Researcher: The site on RaiA from Vibrio poses a mixed chemical problem. Its strands expose hydrophobic side chains among polar and acidic ones, while a neighbouring helix presents lysines and arginine. A nanobody has to cover the greasy patches and still accommodate those charges.

The target sequence is: MKVNMTGKNIELTSAIRAHIESKFKKLEKWQVDIISCQATISEEPNKQKKIEAVISVPKGQLIASASQEDLYAAINEVEQKLERQLNKLRHKPSARRAEKPELEPVE

The starting nanobody is: EVQLVESGGGLVQPGGSLRLSCAASGFSVSSYVMAWFRQAPGKEREFVAESFGHFQPRYGASVVGRFTMSRDDSKNTVYLQMNSLRAEDTAVYYCAAREVDDDDREYPYWGQGTLVTVSS

Structure prediction before any mutation:
């Protein structure tokens, strides 16, 4: 899977890029049409490494983020979060659940 | 305590432009998925735009190319720049927010709405 990556205040080595692509390839197992994959990797002030990812699919976007001292651990966490969203998308149409009763607008 | 307050609605002529603002409190707009929806009289609520982080916003088909979503993190505010306005853009516009990792991708937080009327 091709992942479009941007580094902010951090250098994206070939090893980091390969790891992200390898982990995100697991998302292909969910049989959902993935249109594009984008990730931003950054270093935060507390030596935390942050990854934010957006997966475009026909029904919208799946979005996840994680921050950890170990960048590879943060990558794994984001991948797992995206898997959960893909799993729910595959089982439930999001449009029919957009308005929960406690979020009902006026009238 | 999450609050969203829209402003900037009003009466505008066809072909005109308007910028809506949504001031957020109780959370950082940089940490949430921010969105705009609209509802015209007698119609279902329609998705307009959605933005997260530094990624390109996603737009509804009826507004792509004419509307631009942006934000100012220092003011904790998101914007909707509406250009080339048409009569069918007349609606109450709502700002909405959800957490990044919401598995259902549903918006629990909504503003009160701001009315945009496109009329001669």
């Amino acid at each position: 899977m091709k992942v479009n990556m941007t580094g902010k205040n951090i250098e994206l080595t070939s090893a980091i890029r390969a790891h992200i692509e390898s982990k995100f390839k697991k998302l292909e197992k969910w049989q959902v049409d993935i249109i594009s994959c984008q990730a931003t990797i950054s270093e935060e002030p507390n030596k935390q490494k942050k990854i934010e990812a957006v997966i475009s699919v026909p029904k919208g976007q799946l979005i996840a983020s994680a921050s950890q001292e170990d960048l590879y651990a943060a990558i794994n966490e984001v991948e797992q979060k995206l898997e959960r969203q893909l799993n729910k998308l595959r089982h439930k149409p999001s449009a029919r659940r957009a308005e929960k009763p406690e979020l009902e607008p006026v009238e | 305590e999450v609050q969203l307050v829209e402003s900037g609605g009003g009466l505008v002529q066809p072909g005109g432009s308007l910028r809506l603002s949504c001031a957020a409190s109780g959370f950082s707009v940089s940490s949430y998925v921010m969105a705009w929806f609209r509802q015209a009289p007698g119609k279902e609520r329609e998705f307009v735009a959605e933005s997260f982080g530094h990624f390109q916003p996603r737009y509804g088909a009826s507004v792509v190319g004419r509307f631009t979503m942006s934000r100012d993190d220092s003011k904790n505010t998101v914007y909707l720049q509406m250009n080339s306005l048409r009569a069918e853009d007349t609606a109450v516009y709502y700002c909405a927010a959800r957490e990044v990792d919401d598995d259902d991708r549903e918006y629990p937080y909504w503003g009160q709405g701001t009315l945009v009327t496109v009329s001669s």

Numbering runs sequentially along each chain, without an antibody scheme. How does the nanobody sit?

Modeller: Its CDR2 lies against the strands, and CDR3 reaches from the target's L62 to S65 stretch across to K81, R84 and K88 on the helix. All structures and binding effects here come from computation rather than measurement. Each step is compared with the parent sequence, meaning the best design so far.

Researcher: The binder's Y107, in CDR3, only grazes the target's L103. If I introduce Y107R, does predicted binding go down?

Modeller: Yes, it drops, so the parent sequence stays. The variant cannot be placed reliably, and such a faint original contact does not explain the loss. The ring may help support the loop itself.

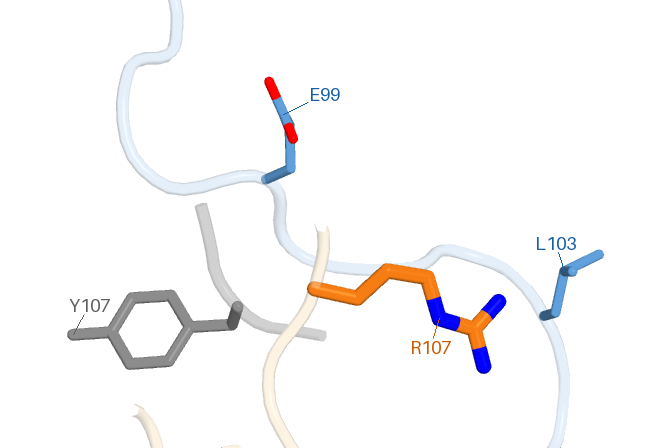
Y107R near target E99 and L103, with the old side chain gray, the new one orange and target residues blue. Each close-up shows one of several predicted models, with close polar atoms joined by dashes; the discussion ignores those that don't recur across predictions.

Researcher: In CDR3, R98 brushes the target's Q61 and I63, and D104 forms a salt bridge with the target's K88. Tell me what R98L with D104S does to modelled affinity.

Modeller: It lowers it sharply, and neither change is kept. The new contacts are uncertain. Removing both charges could disturb the loop's shape or its pairing with the helix, but I cannot separate their effects.

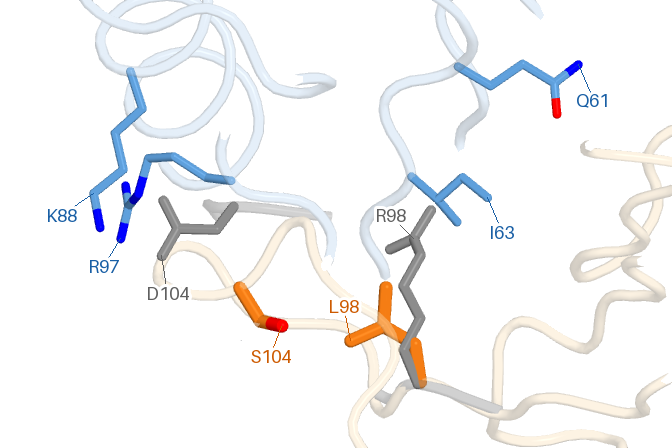
R98L and D104S laid onto the parent's pose, with target Q61, I63, K88 and R97.

Researcher: Does D104P alone, which removes that same bridge to the target's K88, lose predicted affinity?

Modeller: No, it is roughly preserved, though without a gain the parent sequence stands. The nanobody shifts and P104 rests on target L62. Binder R98 and D101 gain hydrogen bonds to the target backbone at Q61 and I63, respectively, and binder R105 moves from target L62 to L89. Meanwhile, binder V100 leaves target A64, and binder D103 loses its bridge to target R84. The gains and losses plausibly cancel, so the acid at 104 appears replaceable.

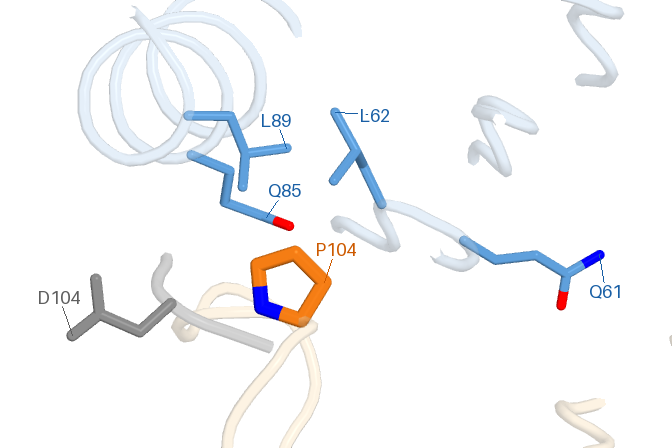
D104P with the old binder laid onto the new pose, beside target Q61, L62, Q85 and L89.

Researcher: Back to the binder's Y107 and its glancing contact with target L103. If I introduce Y107F, does computed binding go down?

Modeller: No, it holds about steady, and the parent keeps tyrosine. The pose shifts, leaving F107 just touching target R97. Phenylalanine retains the ring without the hydroxyl, which suggests that the hydroxyl contributes little.

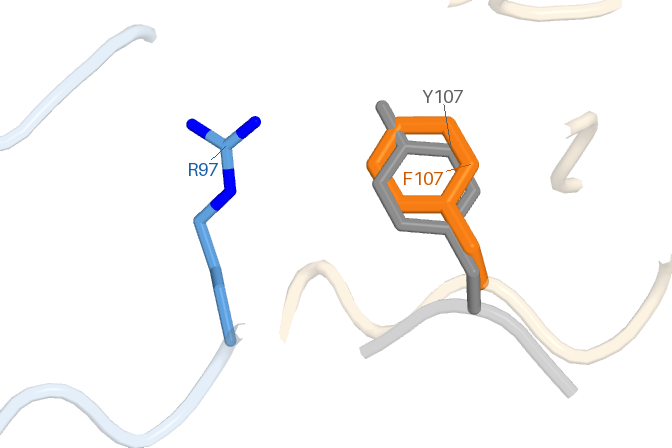
Y107F beside target R97.

Researcher: Next door in CDR3, P108 also skims target L103. What does P108E do to predicted affinity?

Modeller: It leaves it essentially unchanged, and the change is not carried forward. E108 lightly touches target V106, and the binder's W110 now packs against that residue too. This position seems peripheral enough to accept a charge.

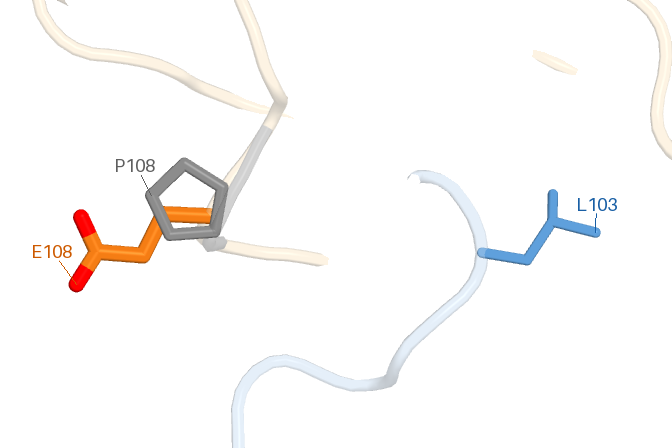
P108E beside target L103.

Researcher: Does the Y107L variant, with leucine replacing the ring that grazes target L103, lose modelled affinity?

Modeller: Yes, affinity is predicted to fall, so Y107 stays. There is no dependable structure to inspect. Still, with phenylalanine tolerated and both arginine and leucine disfavored, I infer that an aromatic ring matters more here than hydrophobicity alone.

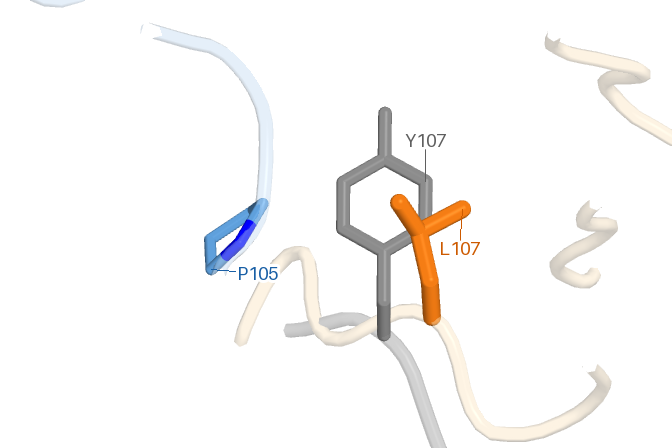
Y107L beside target P105.

Researcher: V100 in CDR3 sits against the target's I63 and A64. If I introduce V100E, does predicted binding go down?

Modeller: Yes, it drops, and valine is retained. Where the glutamate would sit is unclear. Pressing a carboxylate against this nonpolar patch would probably strip away its water without enough compensation.

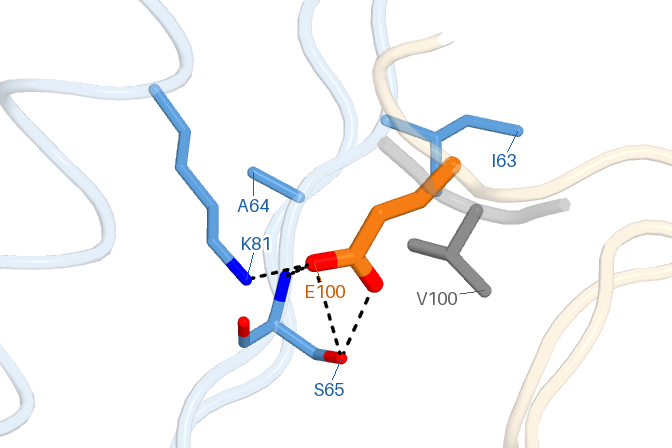
V100E with target I63, A64, S65 and K81.

Researcher: F55 in CDR2 covers the target's Q38, A39, E52, A53 and V54, while R105 in CDR3 leans on target L62. Tell me what F55M with R105S does to computed affinity.

Modeller: It lowers it greatly, so both are discarded. No trustworthy arrangement emerges. Methionine lacks the ring's flat face and serine lacks arginine's reach, so either change could cost packing.

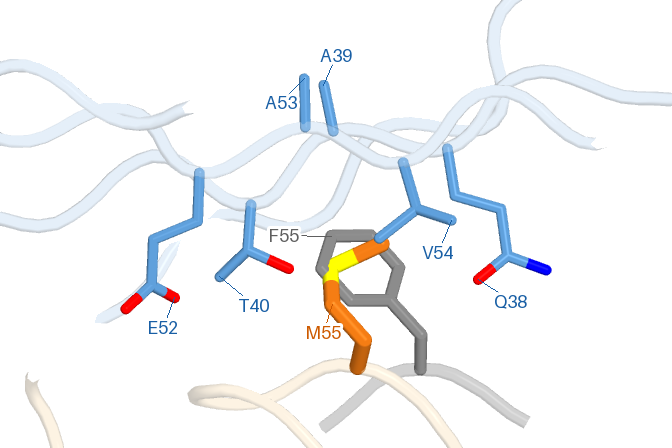
F55M with target Q38, A39, T40, E52, A53 and V54.

Researcher: Does F55V alone, on that same patch of the target's strands, lose predicted affinity?

Modeller: Yes, a great deal, and F55 stays. The variant's contacts are unresolved, but this single change shows that the position matters in its own right. Valine is hydrophobic, yet probably too small to span neighbouring strands as the ring does.

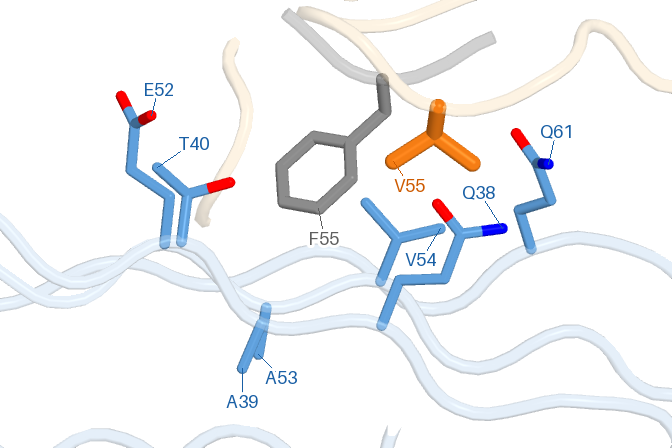
F55V with target residues including Q38, A39, E52 and V54.

Researcher: In CDR3, D101 hydrogen bonds to the backbone of target S65 and lies against target K81, forming a salt bridge. Binder R105 rests on target L62. If I introduce D101E and R105K, does modelled binding go down?

Modeller: Yes, it drops, and the parent sequence is unchanged. I have no reliable view of the new interface. Both charges are conserved, so side-chain length or shape probably matters at one or both positions.

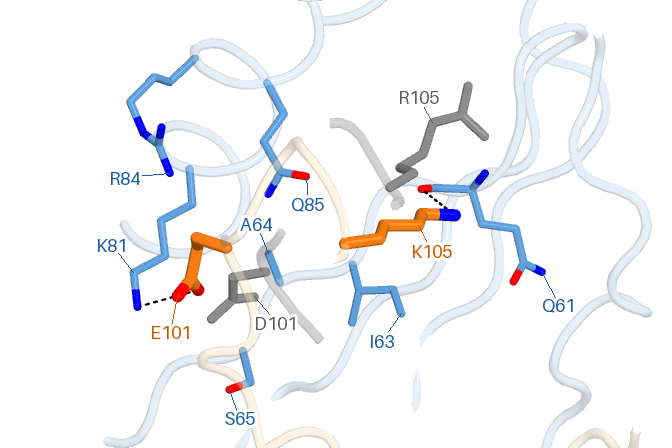
D101E and R105K with target residues including I63, S65, K81 and R84.

Researcher: G53 in CDR2 has no steady contact with the target. What does G53N do to predicted affinity?

Modeller: It raises it, and G53N joins the parent sequence. N53 hydrogen bonds to target E52, the pose shifts, and the binder's H54 now packs against target T40 and hydrogen bonds to it. The amide offers the acid a donor that glycine has no side chain to supply, and the gain likely reflects both that bond and its neighbour's new contacts.

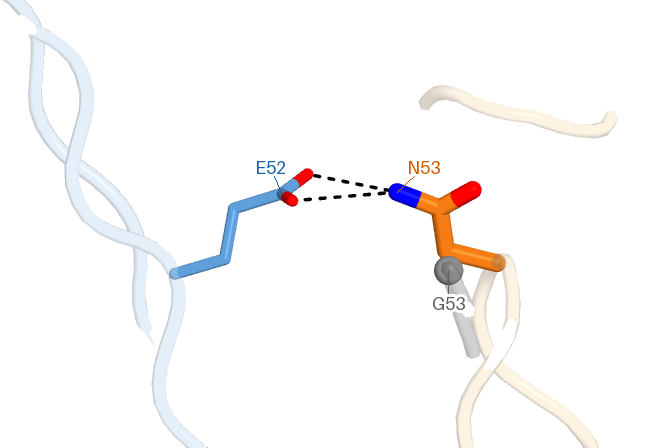
G53N beside target E52.

Researcher: The binder's F52, in CDR2, lies against the target's E52 and I63. Does the F52G variant lose computed affinity?

Modeller: Yes, heavily, so F52 remains. No binding mode is predicted with confidence. Removing the side chain presumably uncovers target I63, and glycine may also loosen the loop.

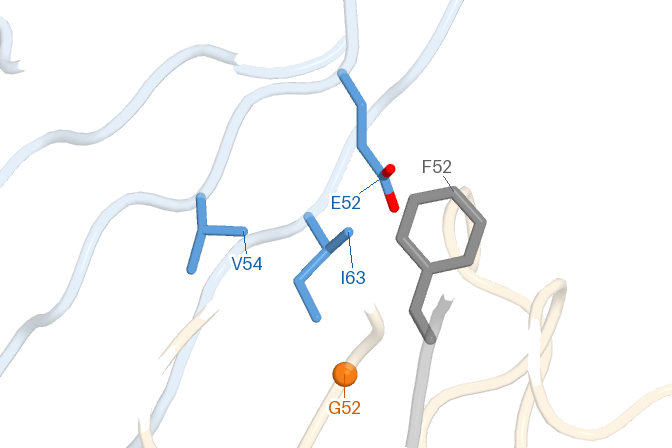
F52G with target E52, V54 and I63.

Researcher: Binder V100 contacts target I63 and A64. In this parent, binder D101 hydrogen bonds to the target backbone at I63 and S65, touches A64, and packs and pairs its charge with K81. If I introduce V100L and D101Y, does predicted binding go down?

Modeller: Yes, it drops steeply, and neither is adopted. The resulting geometry is uncertain. Both side chains grow where CDR3 runs close to the target's strand, so crowding is plausible, though I cannot assign it to either one.

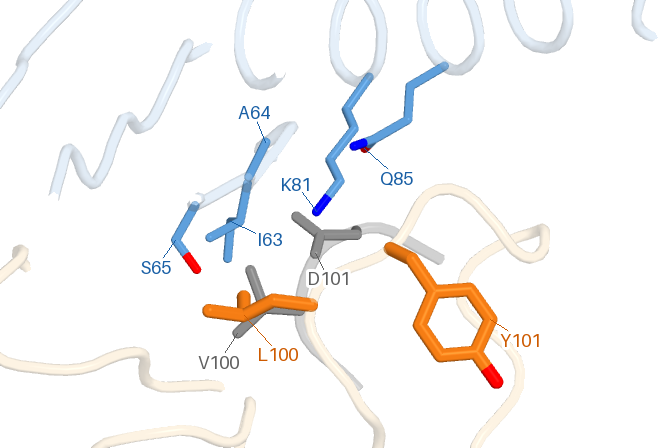
V100L and D101Y with target I63, A64, S65, K81 and Q85.

Researcher: Binder N53 hydrogen bonds to target E52. Tell me what N53Q does to modelled affinity.

Modeller: It lowers it, so asparagine stays. Q53 still bonds to target E52, so the contacts do not explain the difference. Perhaps the longer, more flexible side chain costs more to hold in place.

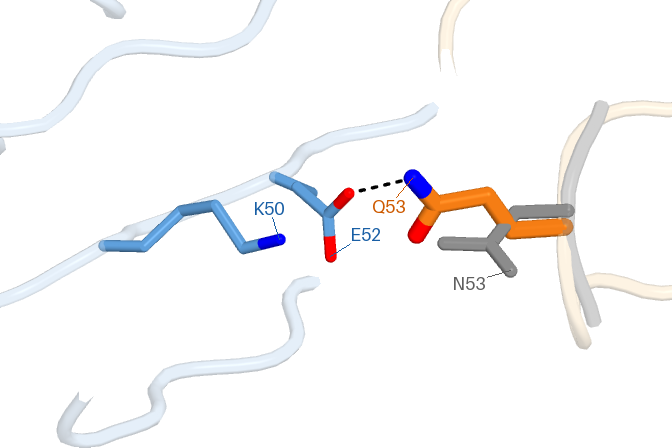
N53Q with target K50 and E52.

Researcher: Does F52L, which puts leucine where the binder's ring meets target E52 and I63, lose predicted affinity?

Modeller: Yes, the loss is large, and the parent keeps F52. The leucine cannot be located with confidence. Taken with the glycine result, this suggests that the site needs a broad aromatic face that a branched aliphatic group cannot supply.

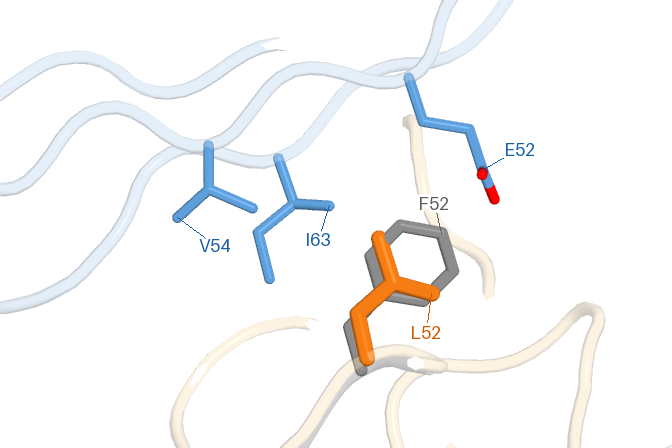
F52L with target E52, V54 and I63.

Researcher: Binder D101 contacts the target from I63 to S65 and has that salt bridge to K81. If I introduce D101N, does computed binding go down?

Modeller: No, it goes up, and D101N enters the parent sequence. N101 keeps the hydrogen bond to the backbone of target S65 and the packing against K81. The salt bridge is gone, as are this residue's contacts with target I63 and A64, so contacts alone do not explain the gain. One possibility is that a neutral amide of nearly the same size is cheaper to bury than a carboxylate.

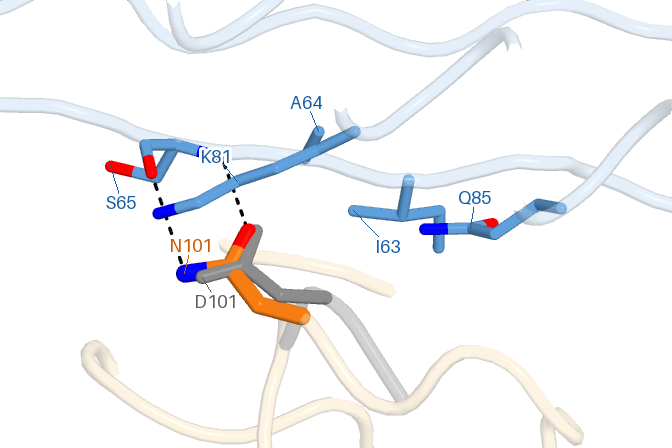
D101N with target I63, A64, S65, K81 and Q85.

Researcher: R58 in CDR2 rests on the target's G60 and Q61, and R105 in CDR3 on its L62. What do R58P and R105S together do to predicted affinity?

Modeller: They lower it severely, and both are left behind. The complex is too uncertain to read. Proline could distort the CDR2 backbone, and serine could forfeit the contact with target L62. R105S also appears in the earlier large loss with F55M, but always has a partner, so its own cost is unknown.

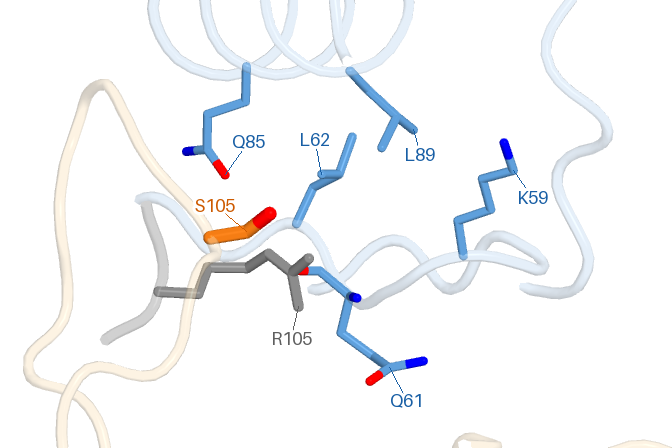
R105S with target K59, Q61, L62, Q85 and L89.

Researcher: S28 in CDR1 makes no lasting target contact, while binder R58 meets target G60 and Q61. Does the variant with S28T and R58L lose modelled affinity?

Modeller: No, it gains, and both changes pass into the parent sequence. L58 still packs against target G60 and Q61, the nanobody shifts, and binder E50 gains a hydrogen bond to target Q61. T28 has no steady contact either. Leucine may supply the packing while leaving binder E50 freer to reach the target. That makes R58L the likelier contributor, although the changes are not tested apart.

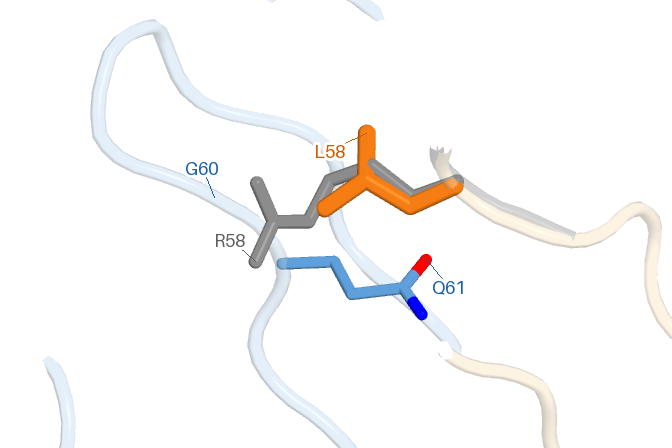
R58L with the old binder laid onto the new pose, beside target G60 and Q61.

Researcher: V33 in CDR1 touches target I63. If I introduce V33E, does predicted binding go down?

Modeller: Yes, it drops a long way, so valine stays. No clear pose is available, but the result echoes V100E: a charge probably sits poorly against the hydrophobic side chain of target I63.

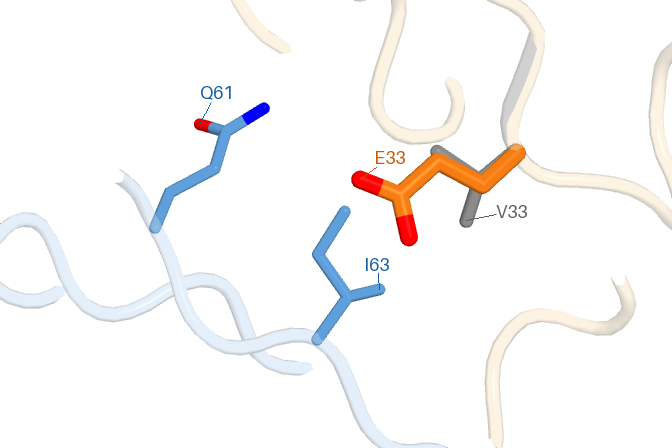
V33E laid onto the parent's pose, with target Q61 and I63.

Researcher: Which design comes out best overall?

Modeller: The one carrying S28T, G53N, R58L and D101N. It is predicted to bind far better than the start, with moderate confidence in the modelled interface.

Its sequence is: EVQLVESGGGLVQPGGSLRLSCAASGFTVSSYVMAWFRQAPGKEREFVAESFNHFQPLYGASVVGRFTMSRDDSKNTVYLQMNSLRAEDTAVYYCAAREVNDDDREYPYWGQGTLVTVSS

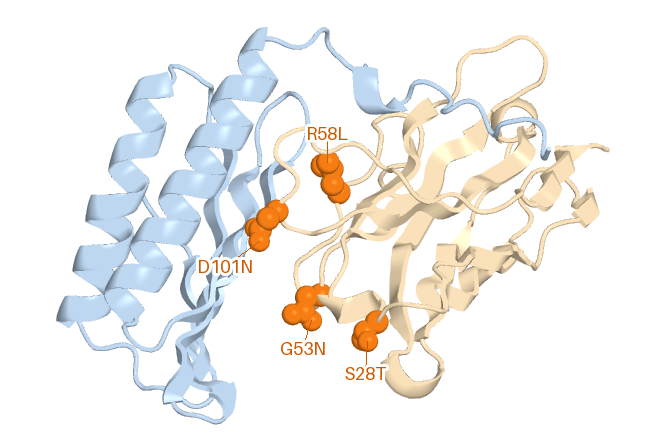
The whole final complex, with the target pale blue, the binder pale orange and side chains that differ from the start as orange spheres.

Researcher: What does this target want from a binder?

Modeller: The predictions favor a nonpolar core over the strands. The binder's F52 and F55 supply aromatic faces, and its V33 and V100 join F52 around target I63. Beside that core, they favor short neutral amides, with binder N53 reaching target E52 and binder N101 reaching the backbone of target S65. Leucine suits binder position 58, at least alongside T28, and position 107 prefers an aromatic ring despite little contact.

Toward the helix, the modelled binder pairs D103, D104 and E106 with target R84, K88 and K92, respectively, although the results at binder positions 101 and 104 suggest that a salt bridge need not be an advantage. The predictions argue against acids at binder positions 33 and 100, smaller nonaromatic residues at 52 and 55, and a longer amide at 53. Less certainly, since the changes come in pairs, they also disfavor extra bulk at 100 and 101.